# Reshaping a minibinder against a subtilisin inhibitor domain protein

The target is a subtilisin inhibitor domain-containing protein from Streptomycetaceae. Its site has two parts: a largely hydrophobic helical stretch studded with arginines near the N-terminus, and a patch of loops, strand and helix further along the chain. The binder is a 90-residue minibinder with three helices. All structures and binding outcomes here are computed, not measured.

Target sequence: MRWIRRATRPRWSDRFGRGGPAGGSSVRVISLRIRAALSAVALALLTATPARATPFPDSHLTLRVIAAETGEPIGAAELLCHPADGSHPQARAACDALDLAGGNFDQLKARTGVLCNDLYAPVAATADGSWAGMAVHWRQTFANSCGLHTRTDPVFRF

Starting binder: SLLMAVQLKILDKLGDIFDSRAEEILSAESREEVEEILDEIQNEGMKMFSEVVNPEDFSKEQLYALSKTLVQGYQAAVAAVWERLDELNQ

This is the structural model for those sequences.
Amino acid sequence: MRWIRRATRPRWSDRFGRGGPAGGSSVRVISLRIRAALSAVALALLTATPARATPFPDSHLTLRVIAAETGEPIGAAELLCHPADGSHPQARAACDALDLAGGNFDQLKARTGVLCNDLYAPVAATADGSWAGMAVHWRQTFANSCGLHTRTDPVFRF
Amino acid sequence: SLLMAVQLKILDKLGDIFDSRAEEILSAESREEVEEILDEIQNEGMKMFSEVVNPEDFSKEQLYALSKTLVQGYQAAVAAVWERLDELNQ
Repeated sequence: MRWIRRATRPRWSDRFGRGGPAGGSSVRVISLRIRAALSAVALALLTATPARATPFPDSHLTLRVIAAETGEPIGAAELLCHPADGSHPQARAACDALDLAGGNFDQLKARTGVLCNDLYAPVAATADGSWAGMAVHWRQTFANSCGLHTRTDPVFRF
Repeated sequence: SLLMAVQLKILDKLGDIFDSRAEEILSAESREEVEEILDEIQNEGMKMFSEVVNPEDFSKEQLYALSKTLVQGYQAAVAAVWERLDELNQ
């Protein structure tokens, strides 16, 4: 399987240093553009009004676990967040875990004090959809289900 | 408010992270190289978030608002990066 970022390689960069200014002024311009964008987000925070307090989820993830060597499905769940909903049996807890990780599955907090056996029965976990408006296409393989759950609980506990 | 103060701090520190990588972004030789740098910035931002945000200070709803501010700031800054890189490639 592949990572989230699959792209055709455009040849834009080999003229980058030749076709445009380089050095201090280019750095200053891109930094000003970035700060302007961040200031616009900050301004939106200051001007936010409760015009639309809707209960519609802003996140929808399809979560899957498969046997990594055979591809056979082990489990799947639909997870909605903000508010928590879907077929996930612990939807609120899963959404809370993702909130603490900033929506990054690689930053989910591993549980401590869990002892797993060393049996090799690899599983792959995938997440596809959106979280807070950000596209998510994530996949990782674990040596066994205990390793998966230790690293991702309760997000893949279904 | 404490929530707003921390939201603004998140955005400011995120800007510092992007600024620290600006020369690297401009020196990149491919789209994939820029994407790798932006992924590193995302991870640095999430690490910064865990240092700035004490979860005991906030409700669950406020913690989500804080994480959403990080995501919105990151996405806005990334869009600005690509817009500028596209301009330079003209």

Each variant is built on, and compared with, the best design so far, called the reference. Swaps always refer to the binder.

## K68R

Lys68, on helix 3, forms a salt bridge with target Asp58. With K68R in place, the binder is predicted to bind about as well as before. Arginine keeps the bridge, so either positive side chain seems to serve. The starting design remains the reference.

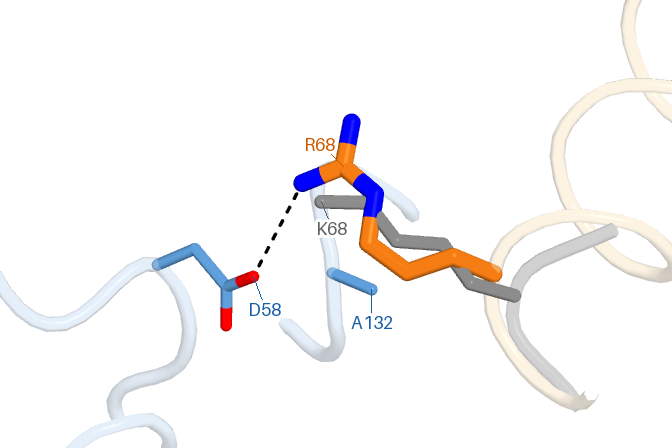
K68R beside target Asp58 and Ala132, with the old side chain gray, the new one orange and target residues blue. Only one of the repeated predictions is pictured each time, with dashes for its possible hydrogen bonds; some don't hold up in repeat predictions, and the text doesn't count them.

## D19E

Asp19, on helix 1, hydrogen-bonds to target Ser31 and pairs with target Arg35. According to the prediction, D19E binds much like the reference, and it is set aside. The longer glutamate trades the hydrogen bond for packing against both residues but keeps the salt bridge, which may be what matters.

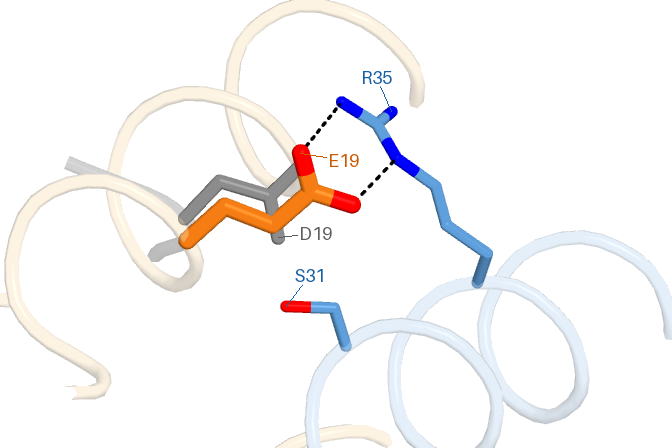
D19E with target Ser31 and Arg35.

## A28R/G73E/N89W

Loop residue Ala28 grazes target Phe16. On helix 3, Gly73 lies just within reach of target Leu38 and Val41, and Asn89 rests on target Trp12. Together these swaps greatly weaken predicted binding and are dropped.

No reliable pose emerges, so there are no new contacts to read. Forcing a charged glutamate against the hydrophobic target helix could be costly, but all three swaps add bulk and none is tested alone.

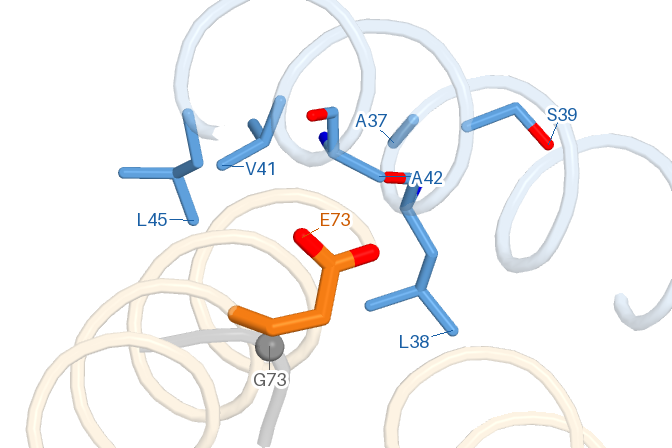
G73E with target Ala37, Leu38, Val41, Ala42 and Leu45.

## L14M/R31K/E32D

Leu14, on helix 1, brushes target Leu38. On helix 2, Arg31 leans on target Trp12, while Glu32 has no lasting contact. These swaps make little difference to modelled binding and are not kept. Met14 stays marginal, Asp32 finds no partner, and Lys31 largely leaves the tryptophan, suggesting that this contact contributes little.

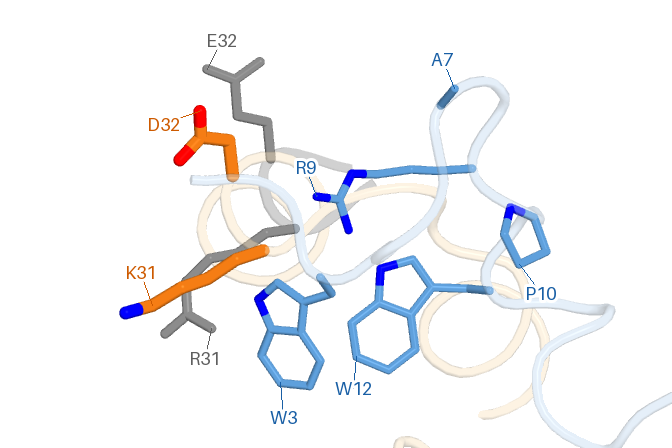
R31K and E32D with target Arg9, Pro10 and Trp12.

## F18Y/R31K/E32K

Phe18, on helix 1, sits against target Ile34, and the Trp12 contact Arg31 and the unengaged Glu32 change too. The combination leaves predicted binding essentially unchanged, and the reference stands. Tyr18 preserves the aromatic packing, and this time Lys31 does reach Trp12. The charge reversal at position 32 probably passes unnoticed because it has no steady target partner.

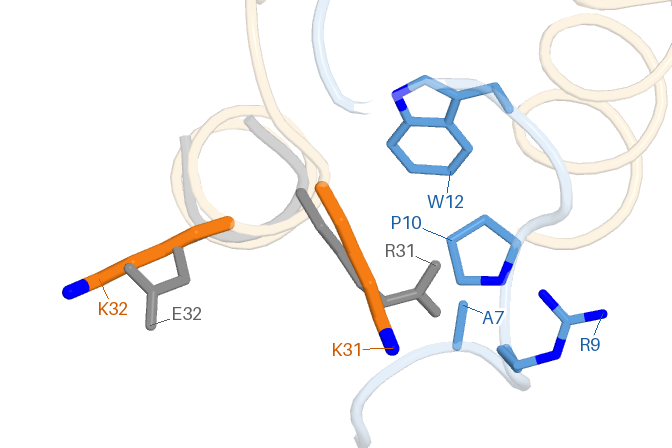
R31K and E32K with target Ala7, Arg9, Pro10 and Trp12.

## V71G

Val71, midway along helix 3, contacts target Trp131 and Met134. With V71G, the binder is expected to bind far better, and this variant becomes the reference.

Glycine itself only skims target Ala132 and Met134, and the gains appear elsewhere. Binder Gln42 hydrogen-bonds to the backbone of target Ala135, binder Leu63 meets target Leu100, and binder Tyr64 hydrogen-bonds to target Ser59, although binder Arg31 leaves Trp12. Glycine usually destabilizes a helix, but here the valine probably acted as a spacer, and removing it lets the surrounding surfaces close.

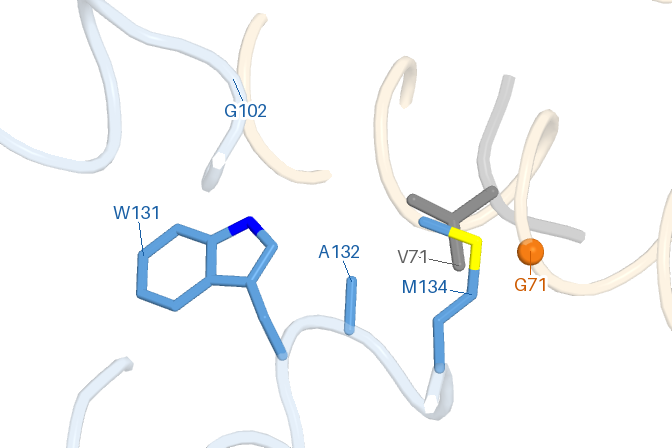
V71G with target Gly102, Trp131, Ala132 and Met134.

## M46N/K68R

Met46, on helix 2, lies across target Gly103, Asn104 and Met134. Lys68 bridges to target Asp58 and now also touches Ala132. The prediction puts this variant about level with the reference, which stays. Asn46 gives up most of the methionine's packing and Arg68 retains only the salt bridge, so the lost contacts appear dispensable in this setting.

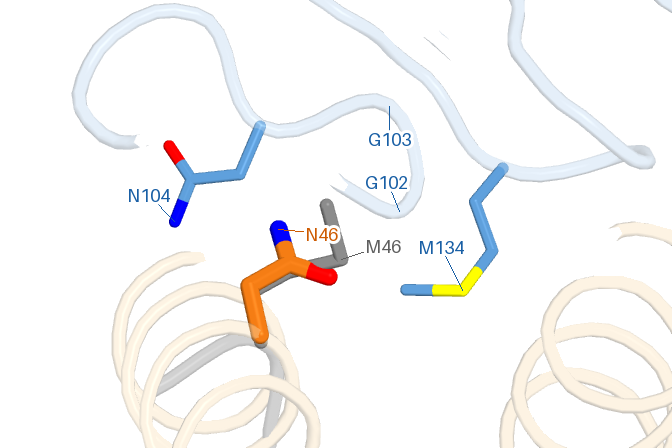
M46N with target Gly102, Gly103, Asn104 and Met134.

## Q75N/R84E

Both positions are on helix 3. Gln75 hardly reaches target Gly133, while Arg84 lies on target Val29 and Ile30, close to the like charge of Arg33. The pair strengthens predicted binding and is carried forward.

The shorter Asn75 hydrogen-bonds to the Gly133 backbone. Glu84 still covers Ile30 and turns a likely repulsion into a salt bridge with Arg33. Binder Tyr64 also gains a hydrogen bond to the target Ala132 backbone, while binder Ala76 leaves target Ala37. Both swaps make chemical sense, and their shares cannot be separated.

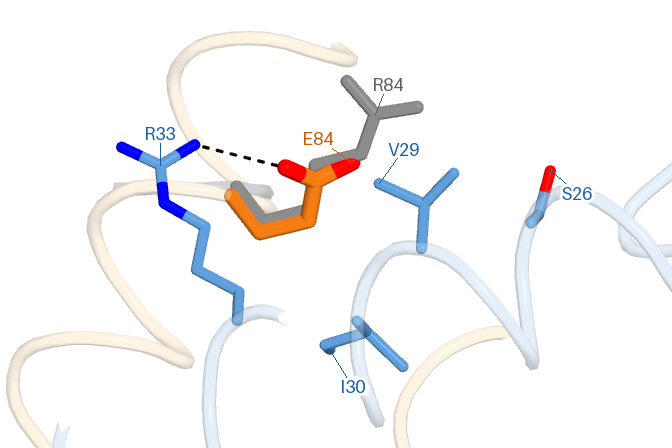
R84E with target Ser26, Val29, Ile30 and Arg33.

## Y64R

Tyr64, on helix 3, nestles among target Asp58, His82, Trp131 and Ala132, hydrogen-bonding to Asp58, Ser59 and the Ala132 backbone. Y64R badly hurts modelled binding and is discarded.

Arginine touches only target His82 and Asp99, with no salt bridge despite the nearby acids, and all the tyrosine's hydrogen bonds are gone. The pocket apparently needs a flat ring with a polar tip, which a flexible cation cannot imitate.

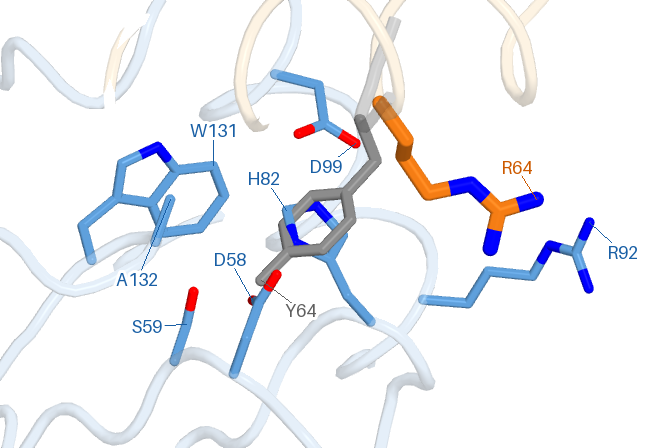
Y64R with target Asp58, Ser59, His82, Asp99, Trp131 and Ala132.

## G71L/L85F

Gly71 sits lightly beside target Ala132 and Met134, and Leu85, near the end of helix 3, contacts target Trp12. These swaps sharply weaken predicted binding and are not retained.

Leu71 presses on Met134, and Phe85 exchanges Trp12 for target Phe16. Binder Gln42 loses its backbone hydrogen bond, and binder Met46 pulls away from target Gly103 and Met134. This fits the idea that bulk at position 71 props the surfaces apart, though Phe85 may contribute.

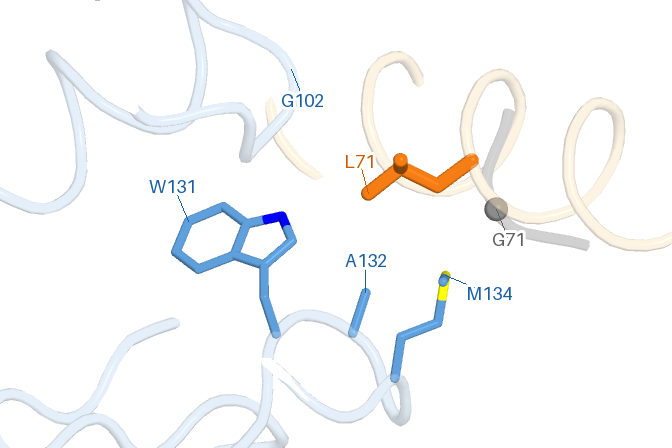
G71L with target Gly102, Trp131, Ala132 and Met134.

## D16A

Asp16, on helix 1, forms a salt bridge with target Arg35. With D16A, expected binding is about the same, and the reference is unchanged. The bridge disappears, as do hydrogen bonds from binder Gly15 to Arg35 and from binder Tyr64 to target Ala132. Binder Asp12 and Asp19 still pair with Arg35, which probably makes a third acid redundant.

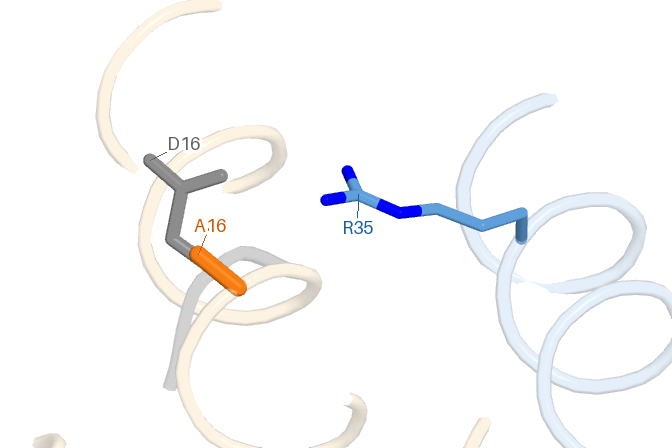
D16A with target Arg35.

## K68P/E84Y

Lys68 engages target Asp58 and Ala132, while Glu84 covers target Ile30 and pairs with Arg33. This variant is predicted to bind far worse than the reference and is dropped.

Both salt bridges vanish, with Tyr84 lying on target Val29 and Ile30. Binder Tyr64 also loses its hold on target Asp58 and Ser59. Proline lacks a backbone NH and may distort helix 3 one turn from that tyrosine, but either swap could be responsible.

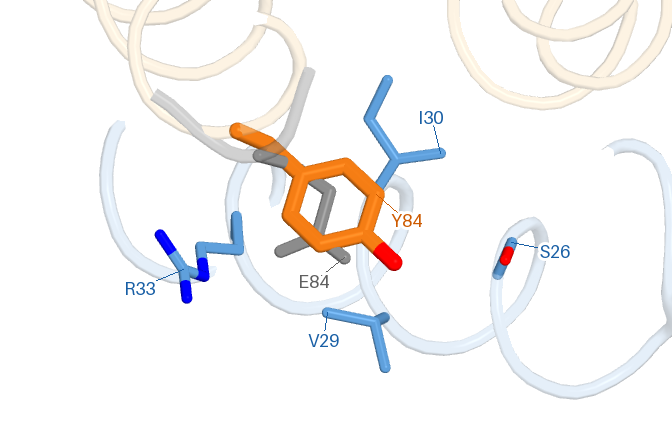
E84Y with target Ser26, Val29, Ile30 and Arg33.

## D19E/Q42A/M46N

Asp19 contacts target Ser31 and Arg35. On helix 2, Gln42 rests on target Met134 and hydrogen-bonds to the Ala135 backbone, while Met46 spans target Gly103, Asn104 and Met134. The three swaps greatly weaken computed binding and are left behind.

Glu19 keeps its salt bridge, but Ala42 cannot make the hydrogen bond and Asn46 makes only glancing contact. Binder Tyr64 also loosens from target Asp58 and Ala132. D19E and M46N were tolerated earlier, so suspicion falls on Q42A, or on thinning two neighboring helix 2 contacts at once.

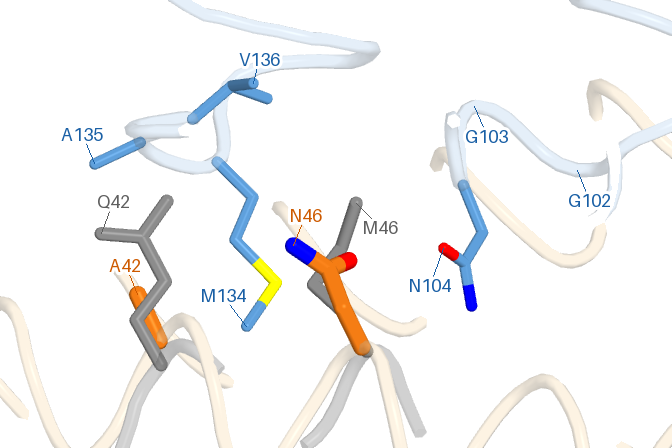
M46N and Q42A with target Gly103, Asn104, Met134 and Ala135.

## D19E/Q42A/N54D

Here the swaps at Asp19, facing target Ser31 and Arg35, and Gln42, facing target Met134 and Ala135, come with one at Asn54, a loop residue with no steady contact. The set hurts predicted binding, though less severely than the previous one, and is not adopted.

Asp54 remains unengaged, Glu19 again bridges to Arg35, and the hydrogen bond to Ala135 is again missing. This adds to the case for Gln42 without isolating it. The milder loss hints that binder Met46 matters more once the glutamine is gone.

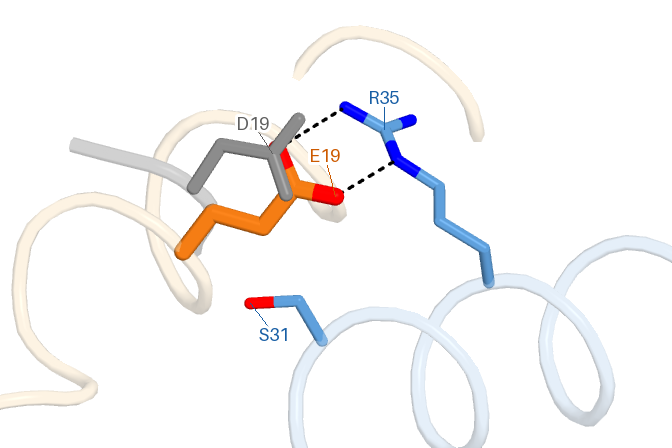
D19E with target Ser31 and Arg35.

## A5E/G45A/K60L

Neither Ala5 on helix 1 nor Gly45 on helix 2 has a lasting target contact. Lys60, on helix 3, lies against target Asp96 and forms a salt bridge with it. These swaps strengthen modelled binding, and the variant becomes the reference.

Leu60 gives up the bridge but contacts both Asp96 and target Leu100. Nearby, binder Tyr64 gains packing on target Asp99, though it loses its hydrogen bond to Ala132. Hydrophobic contact may be worth more here than an ion pair. Glu5 and Ala45 stay clear of the target but could help indirectly, with alanine perhaps steadying helix 2, so the credit belongs to the set.

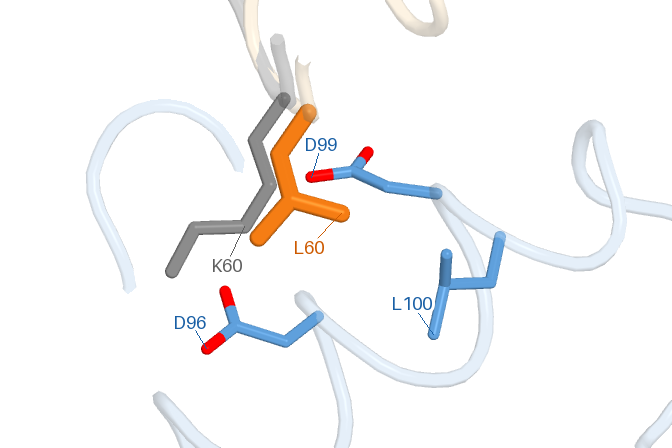
K60L with target Asp96, Asp99 and Leu100.

## V34L

Val34, on helix 2, now only brushes target Trp12. With V34L, the binder is predicted to bind about the same, and the swap is not kept. The larger leucine engages no more closely, and binder Leu88 loses its Trp12 contact, so extra bulk seems to offer nothing here.

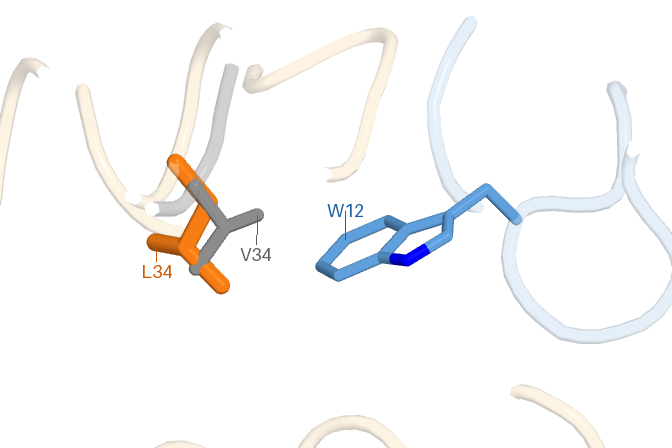
V34L with target Trp12.

## The final design and the target's preferences

The best design overall carries A5E/G45A/K60L/V71G/Q75N/R84E. It is predicted to bind far better than the start, with a confidently modelled interface.

Final binder: SLLMEVQLKILDKLGDIFDSRAEEILSAESREEVEEILDEIQNEAMKMFSEVVNPEDFSLEQLYALSKTLGQGYNAAVAAVWEELDELNQ

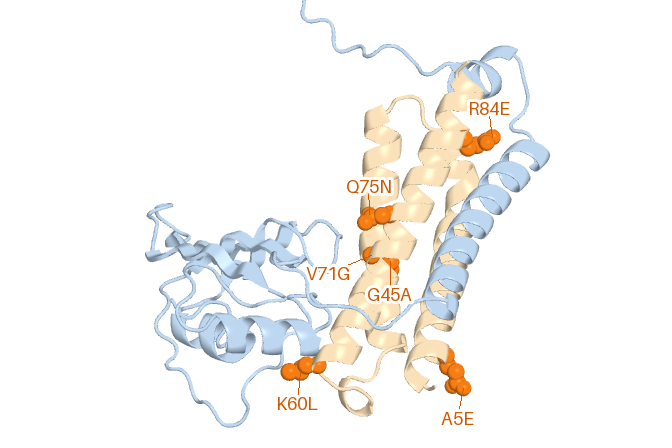
The final complex, with the target pale blue, the binder pale orange and side chains that differ from the start as orange spheres.

Along the target's helical stretch, the predicted interface rests on hydrophobic binder residues, mostly untested here. Met4, Leu8, Leu11, Phe18, Leu26 and Val81 cover the face running from target Val27 to Leu46. The predictions favor acids opposite the arginines, with binder Asp12 and Asp19 meeting target Arg35, and binder Glu83, Glu84 and Glu87 meeting target Arg33.

At the second patch, the predictions most clearly favor tyrosine at binder position 64 and glycine at 71. With less certainty, they favor Gln42 and Asn75 to hydrogen-bond with the target backbone, leucine at 60 beside target Leu100, and lysine or arginine at 68 opposite target Asp58.

They argue against replacing binder Tyr64 with arginine or adding bulk at 71. From combined swaps only, they also caution against proline at 68, glutamate at 73 and stripping the side chains at 42 and 46 together.